The target is a bacterial DUF3253 domain-containing protein.

Target sequence: MSDADDRIEIESITSPHHRQRVDRAKYMAMRDALLPVLPEAPPGITVAEAKAALLDHLSQDLFPGGEKAGWWLKAVQLDLEAKGIIARGNARPVRLYRCL

Starting nanobody, numbered sequentially along the chain: QVQLVESGGGLVQPGGSLRLSCAASGFSDYTFKDYPLGWFRQAPGQGLEAVAAISGFGDTTYYADSVKGRFTISRDNSKNTLYLQMNSLRAEDTAVYYCAAADLKLTLRRRDYDYWGQGTLVTVSS

Folding the sequences together gives this model.
Amino acid sequence: MSDADDRIEIESITSPHHRQRVDRAKYMAMRDALLPVLPEAPPGITVAEAKAALLDHLSQDLFPGGEKAGWWLKAVQLDLEAKGIIARGNARPVRLYRCL
Amino acid sequence: QVQLVESGGGLVQPGGSLRLSCAASGFSDYTFKDYPLGWFRQAPGQGLEAVAAISGFGDTTYYADSVKGRFTISRDNSKNTLYLQMNSLRAEDTAVYYCAAADLKLTLRRRDYDYWGQGTLVTVSS
Repeated sequence: MSDADDRIEIESITSPHHRQRVDRAKYMAMRDALLPVLPEAPPGITVAEAKAALLDHLSQDLFPGGEKAGWWLKAVQLDLEAKGIIARGNARPVRLYRCL
Repeated sequence: QVQLVESGGGLVQPGGSLRLSCAASGFSDYTFKDYPLGWFRQAPGQGLEAVAAISGFGDTTYYADSVKGRFTISRDNSKNTLYLQMNSLRAEDTAVYYCAAADLKLTLRRRDYDYWGQGTLVTVSS
């Protein structure tokens, strides 16, 4: 398959002028692990709580020893927020919930 | 919010060495290793120039051509600290050096960096 099929373009709610292409398999694995752990309504759970909840569900082949999982969670989170699929509340630390 | 503080600048002779440090703090949502980092510099009367960049895990680095082979970027994620080892220093390395962090992008483009330190002065002079 071509390199374009192996990558996905992501946005960032905190840097809306910037786009980048990242590995599709790692992105989708993190997305599939993250979305089910998020509440469907406010107030949501913190990023730290979501990371803890999703770690047991990450592929060890794609995320050996949990390496880089924090960066990938951040990348997926900021992209999903930019696309309106998840949202944050006004609290500190940030709490996340699904919009869909 | 992420805060960055550089240290280790000073006066050094040509051919000498110096190690810069950048201490990071202010994390609430993410951790230090979730941020790609870079060093930038600004010589008197000049624009901001990229020096080096490093991925969050530390496994990928980029360098400006002017410093390749002389400077080494590194990070210690257990100490929330970024380093720049500068060897074989030259007069043209004289500048204020800035530590910077990007939300996601590993890059040498200054526009992709979201958080900046206040800088540390390096003077290379006989």

Every structure and outcome here comes from a computer prediction, and none has been measured in an experiment.

The first mutant makes two replacements in the binder, L37->M in CDR1 and K105->F in CDR3. L37 has no steady contact with the target, while K105 hydrogen bonds to the backbone of target R19 and rests against Q20. Predicted binding is stronger, and both replacements are carried forward. M37 still makes no lasting contact, but F105 nestles among target I10, S12, S15, H18 and Q20, and binder R111 and D112 now meet target H17 and H18. The ring probably covers this patch better than a flexible lysine, although the two replacements are not tested separately.

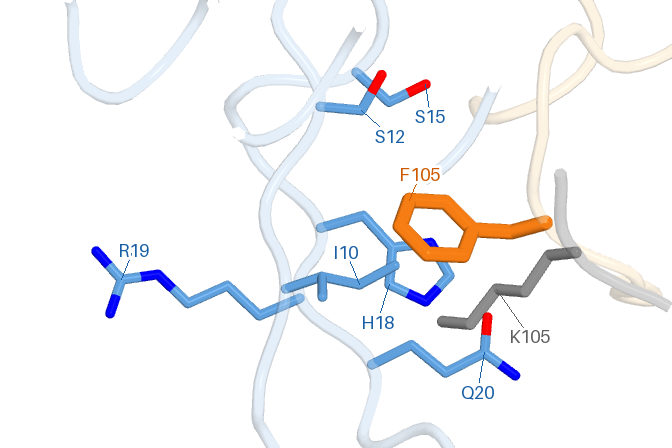
K105->F near target I10, S12, S15, H18 and Q20, with the old side chain gray, the new one orange and target residues blue. Dashes in these pictures mark polar contacts in a single prediction; the text follows the consensus of the predictions, so the two can differ.

The next mutant combines Y30->M and D112->S. In CDR1, Y30 lies against target V47, L73 and K74 and hydrogen bonds to Q77; in CDR3, D112 hydrogen bonds to target H17 and H18. Predicted affinity decreases sharply, and the pair is set aside. The binder can no longer be placed reliably, and either loss could be responsible.

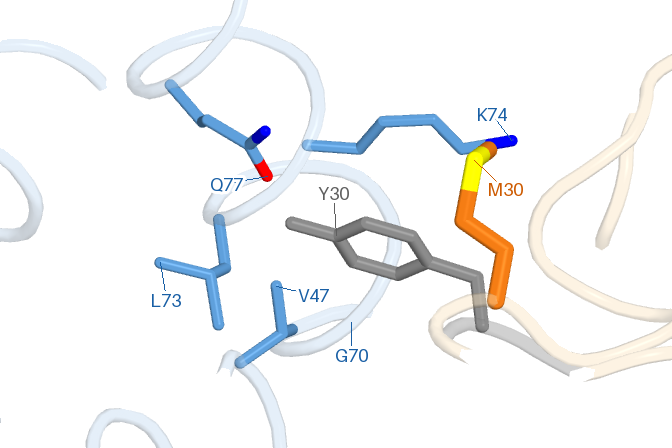
Y30->M overlaid on the earlier pose, with target V47, L73, K74 and Q77.

S28->I in CDR1 and D114->Q in CDR3 alter a serine with no steady target contact and an aspartate that only grazes target T14. This mutant comes out ahead in the prediction and becomes the best design so far. I28 leans on target P93, while Q114 has no stable partner. The added hydrophobic contact is a plausible reason, but removing the charge at 114 may also matter.

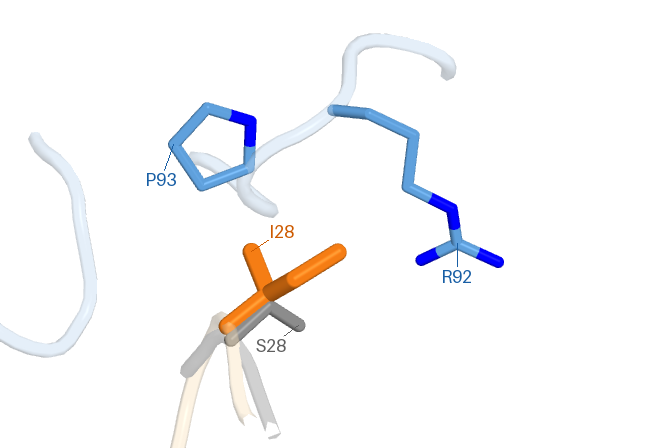
S28->I beside target R92 and P93.

Y30->W is paired with F57->D in CDR2. Y30 touches target V47, K74 and Q77, hydrogen bonding to the glutamine, and F57 lies along target E67 and K68. Predicted binding is essentially unchanged, so neither is kept. W30 covers target V47, G70, L73 and K74 without the Q77 bond, and D57 forms a salt bridge with target K68. Each may trade one useful interaction for another, or their effects may cancel.

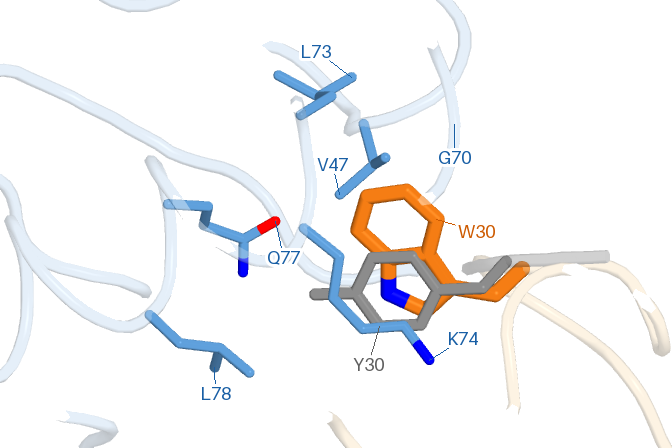
Y30->W among target V47, G70, L73, K74 and Q77.

Y30->M is now tried with D112->N, replacing the ring that meets target V47, K74 and Q77 and the carboxylate that bonds to target H18. Predicted binding is much weaker than for the best design so far, and no dependable binding position emerges. Asparagine keeps the shape of aspartate, so the lost charge at 112, the lost ring at 30, or both may be the cause.

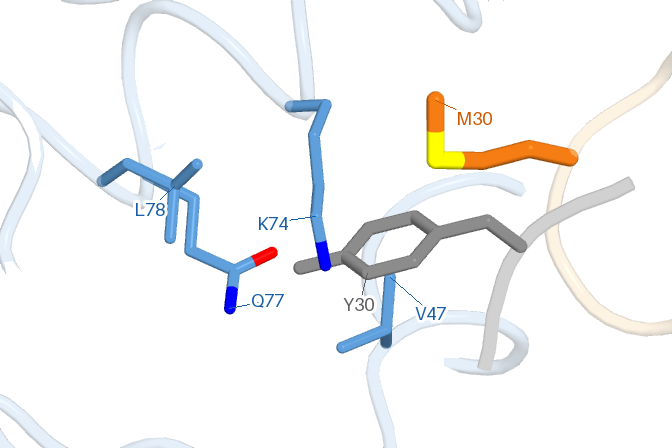
Y30->M with target V47, K74, Q77 and L78.

D29->E lengthens a CDR1 side chain that touches target V47 and V94 and hydrogen bonds to the V94 backbone. The replacement is expected to reduce affinity. E29 makes the same contacts, so these do not explain the result; a longer, more flexible side chain may simply cost more to hold in place.

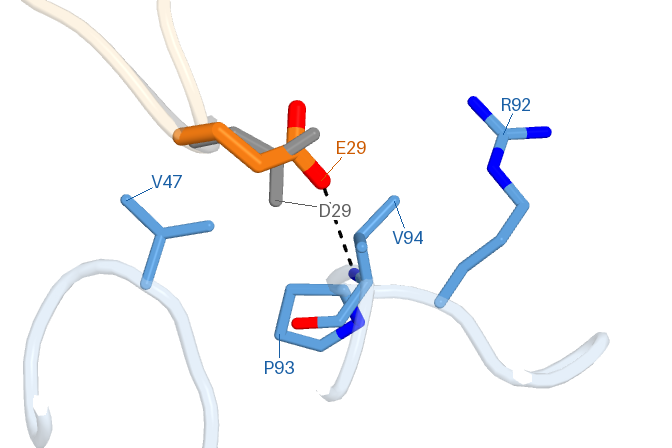
D29->E near target V47, P93 and V94.

Y35->D puts an acid in CDR1 where the tyrosine just brushes target K74. Predicted binding is reduced. D35 gains a salt bridge with that lysine, but the backbone hydrogen bonds from binder D34 and D103 to it disappear, and binder F105 gains contact with target W71 while losing H18. The new charge pair appears not to repay the interactions it displaces.

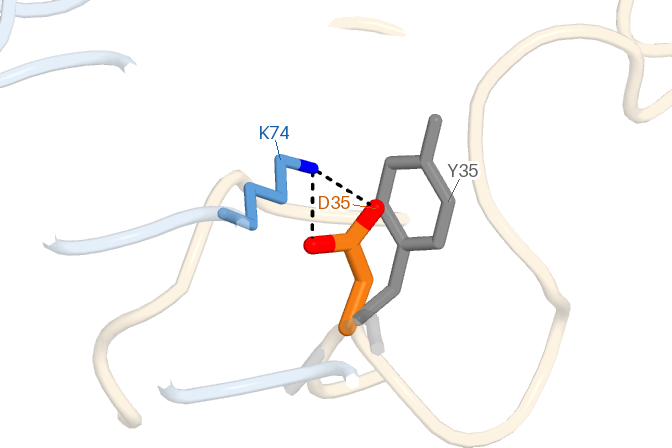
Y35->D beside target K74.

Next come D34->L in CDR1 and L106->P in CDR3. D34 sits against target G70, hydrogen bonds to the W71 backbone and uses its own backbone to bond to K74; L106 has no steady target contact. The mutant falls far behind in the prediction, with no well-defined complex. Leucine cannot make side-chain hydrogen bonds and proline may distort the loop, so there are two possible causes.

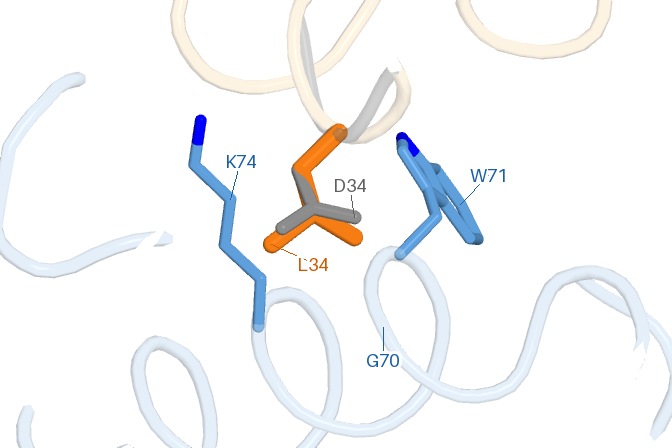
D34->L overlaid on the earlier pose, with target G70, W71 and K74.

Another mutant joins D34->L to T107->S, changing the aspartate at target G70, W71 and K74 along with a CDR3 threonine that has no regular partner on the target. Predicted affinity drops steeply, and the binder's placement is again uncertain. Suspicion falls on the replacement these two mutants share.

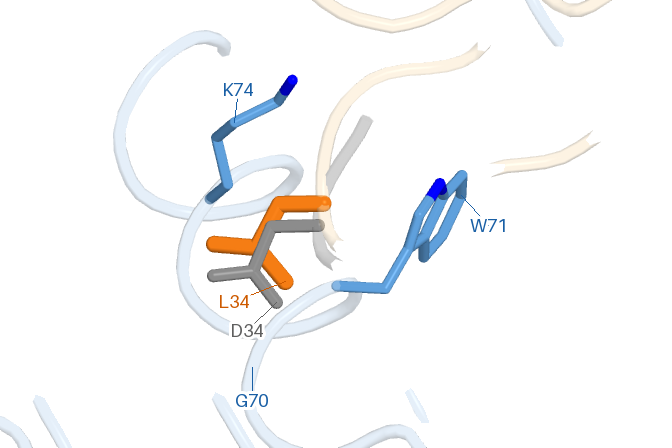
D34->L near target G70, W71 and K74.

Y30->Q and Y35->R replace two CDR1 tyrosines, the first in contact with target V47, K74 and Q77, the second only skimming K74. Predicted binding is greatly reduced, and the model settles on no clear arrangement. Glutamine lacks the ring's broad surface, and arginine could repel the target lysine, but their shares cannot be separated.

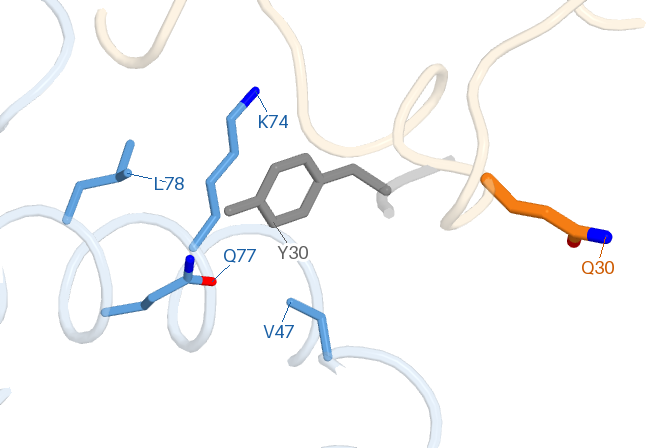
Y30->Q superimposed on the earlier pose, with target V47, K74 and Q77.

Y30->D comes with M37->L, which restores the starting residue at a position without steady target contact. The tyrosine being replaced rests on target V47, K74 and Q77. Predicted binding is weaker. Neither new residue engages the target, binder I28 loses target P93, and binder D29 loses its contact with target V47 and its bond to V94. This suggests that the ring helps hold its CDR1 neighbours in place, though position 37 may contribute.

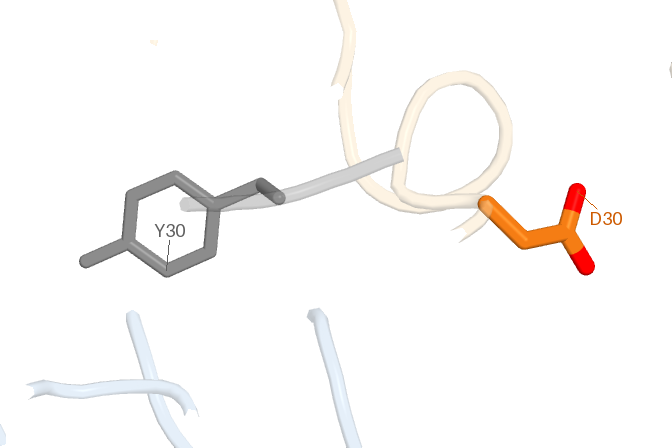
Y30->D, with the old binder overlaid on the new pose and no target residue near enough to draw.

Y30->Q is then combined with D112->T, altering the contacts with target V47, K74 and Q77 and the hydrogen bond to target H18. The pair comes out far behind the best design so far in the prediction. There is no reliable complex to inspect, but polar side chains alone seem insufficient to stand in for this tyrosine and aspartate together.

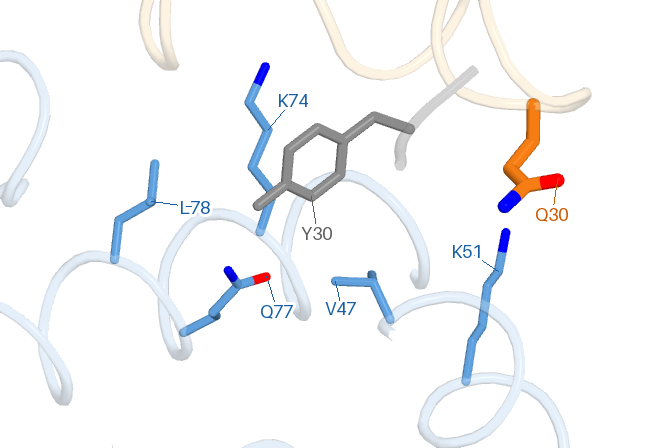
Y30->Q overlaid on the earlier pose, with target V47, K51, K74 and Q77.

D103->Y and R109->T both lie in CDR3. D103 hydrogen bonds to target T14 and S15 and, through its backbone, to K74, while R109 scarcely reaches target H18. Predicted affinity decreases greatly. Y103 keeps the backbone bond and touches target T14, but the side-chain hydrogen bonds are gone, and T109 has no steady contact. Binder D34, F105 and D112 also lose interactions, so a bulky ring at a small polar site may be disturbing the wider interface.

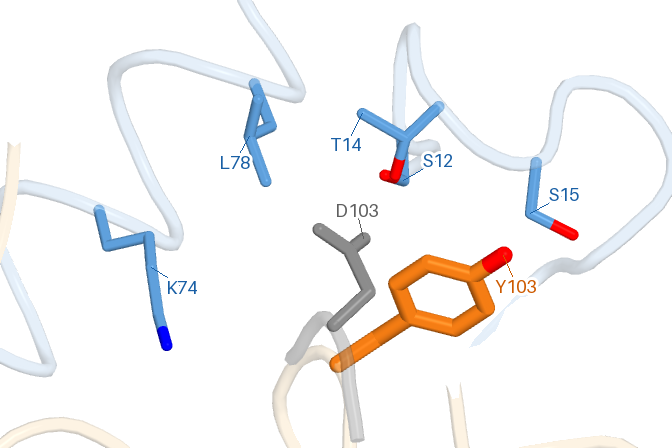
D103->Y among target T14, S15 and K74.

D34->L on its own changes only the aspartate that meets target G70, W71 and K74. Predicted binding is far weaker, and the binder finds no convincing position. This replacement is therefore enough to account for both earlier results that include it. A likely reason is that a branched hydrocarbon cannot replace the carboxylate's hydrogen bond to the target W71 backbone.

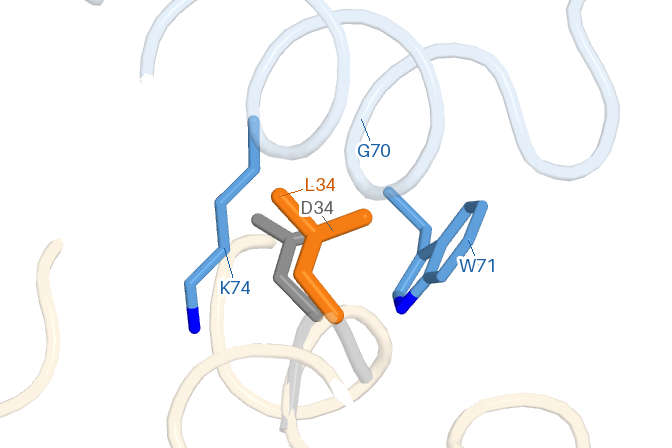
D34->L superimposed on the earlier pose, beside target G70, W71 and K74.

Y30->V places a small hydrophobic residue where the tyrosine spans target V47, K74 and Q77. It is expected to reduce affinity severely, and no trustworthy complex results. Since tryptophan is the only substitute seen in a mutant that holds its ground, this helical surface probably calls for a large aromatic ring.

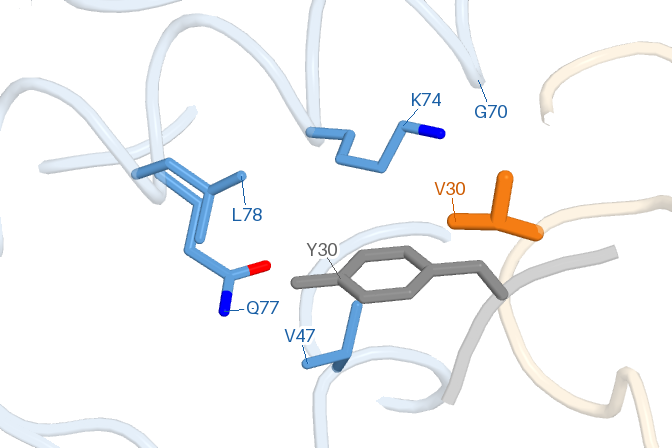
Y30->V with target V47, G70, K74 and Q77.

D103->Q swaps the aspartate bonded to target T14, S15 and K74 for a longer, neutral amide. Predicted binding is sharply reduced, leaving the binder's position unresolved. Together with the tyrosine mutant, this suggests that the hydroxyl-bearing target loop at T14 and S15 prefers a short, charged hydrogen bond acceptor.

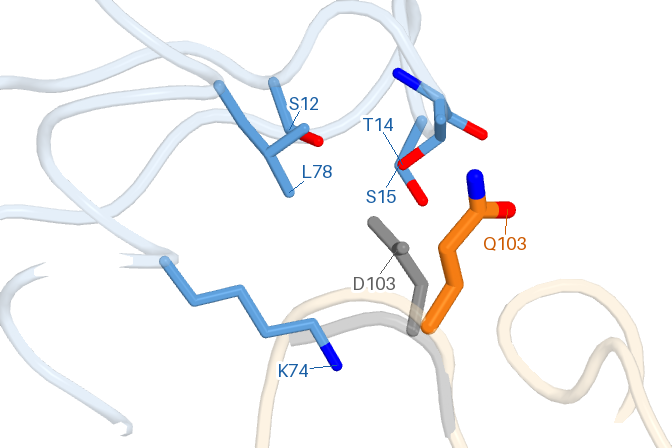
D103->Q overlaid on the earlier pose, with target T14, S15 and K74.

R109->Q removes a positive charge from a CDR3 position in glancing contact with target H18. Predicted affinity increases greatly, and this mutant becomes the best design so far. Q109 itself has no steady target contact. Binder Q114 gains hydrogen bonds to target S15 and the T14 backbone, while binder L104 loses target K74 and binder K33 approaches the like-charged target K51. The same Q114 bonds appear with Y30->W and F57->D without a net gain, so the contacts do not readily explain the result. Relief of unfavorable charge or bulk near target H17 and H18 is one possibility.

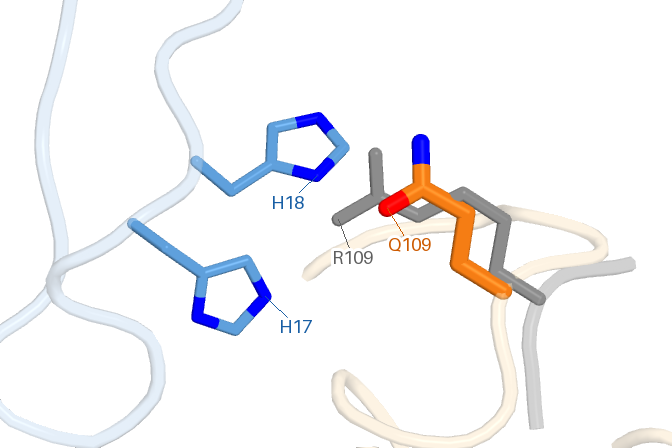
R109->Q near target H17 and H18.

F57->W and L106->Q enlarge the ring lying on target E67 and K68 and replace a leucine at the edge of target Q20. Predicted binding stays about the same, and neither is adopted. W57 meets the same residues as the phenylalanine, and Q106 has no lasting contact, so the larger ring apparently finds little more to cover.

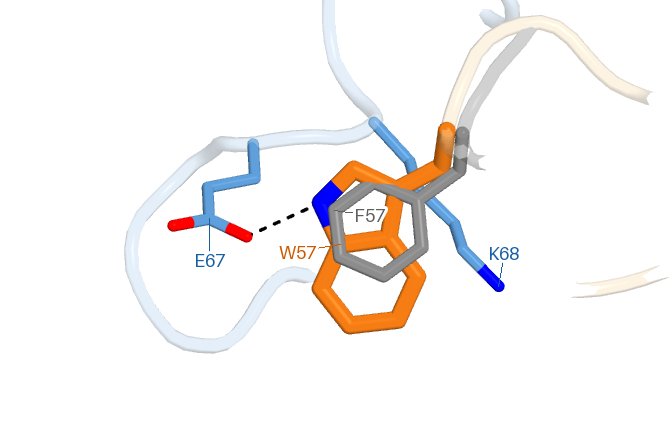
F57->W beside target E67 and K68.

D34->G and F105->E change the aspartate at target G70, W71 and K74 and the ring set among target I10, S12, S15, H18 and Q20. The prediction puts this mutant far behind, with no secure placement on the target. Glycine removes a hydrogen-bonding side chain and glutamate puts a charge where a ring fits; either could be costly.

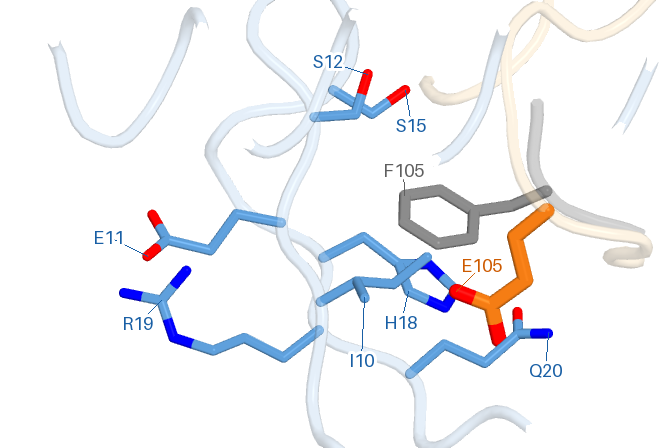
F105->E overlaid on the earlier pose, with target I10, S12, S15, H18 and Q20.

The best design overall carries S28->I, L37->M, K105->F, R109->Q and D114->Q. Its complex is modelled with confidence, and its predicted binding is much stronger than that of the starting nanobody.

Final sequence: QVQLVESGGGLVQPGGSLRLSCAASGFIDYTFKDYPMGWFRQAPGQGLEAVAAISGFGDTTYYADSVKGRFTISRDNSKNTLYLQMNSLRAEDTAVYYCAAADLFLTLQRRDYQYWGQGTLVTVSS

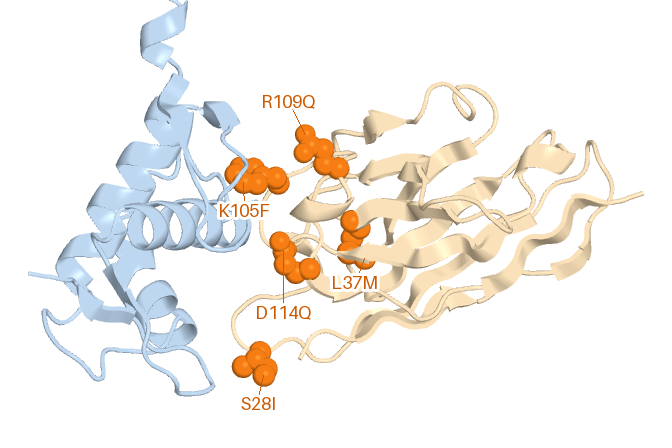
The final complex, with the target pale blue, the binder pale orange and side chains that differ from the start as orange spheres.

The predictions favor a binder that grips the target's helices with CDR1. This means a large aromatic residue at 30 against target V47 and K74, and aspartate at 34 for the target W71 backbone. Aspartate is preferred to glutamate at 29, beside target V94, and isoleucine at 28 adds contact with target P93. In CDR2, a ring at 57 and aspartate at 59 meet target K68, though 57 appears tolerant and 59 is never varied.

In CDR3, the predictions favor aspartate at 103 by target T14 and glutamine over arginine at 109. The best design also has phenylalanine at 105 between target I10 and Q20, aspartate at 112 by target H17 and H18, and glutamine at 114 by target T14 and S15, each tested only alongside another replacement. Binder L104, never varied, supplies hydrophobic contact with target W71, A75 and L78. The changes to avoid are nonaromatic residues at 30, loss of the short acids at 34 and 103, and a salt bridge to target K74 that comes at the expense of backbone hydrogen bonds.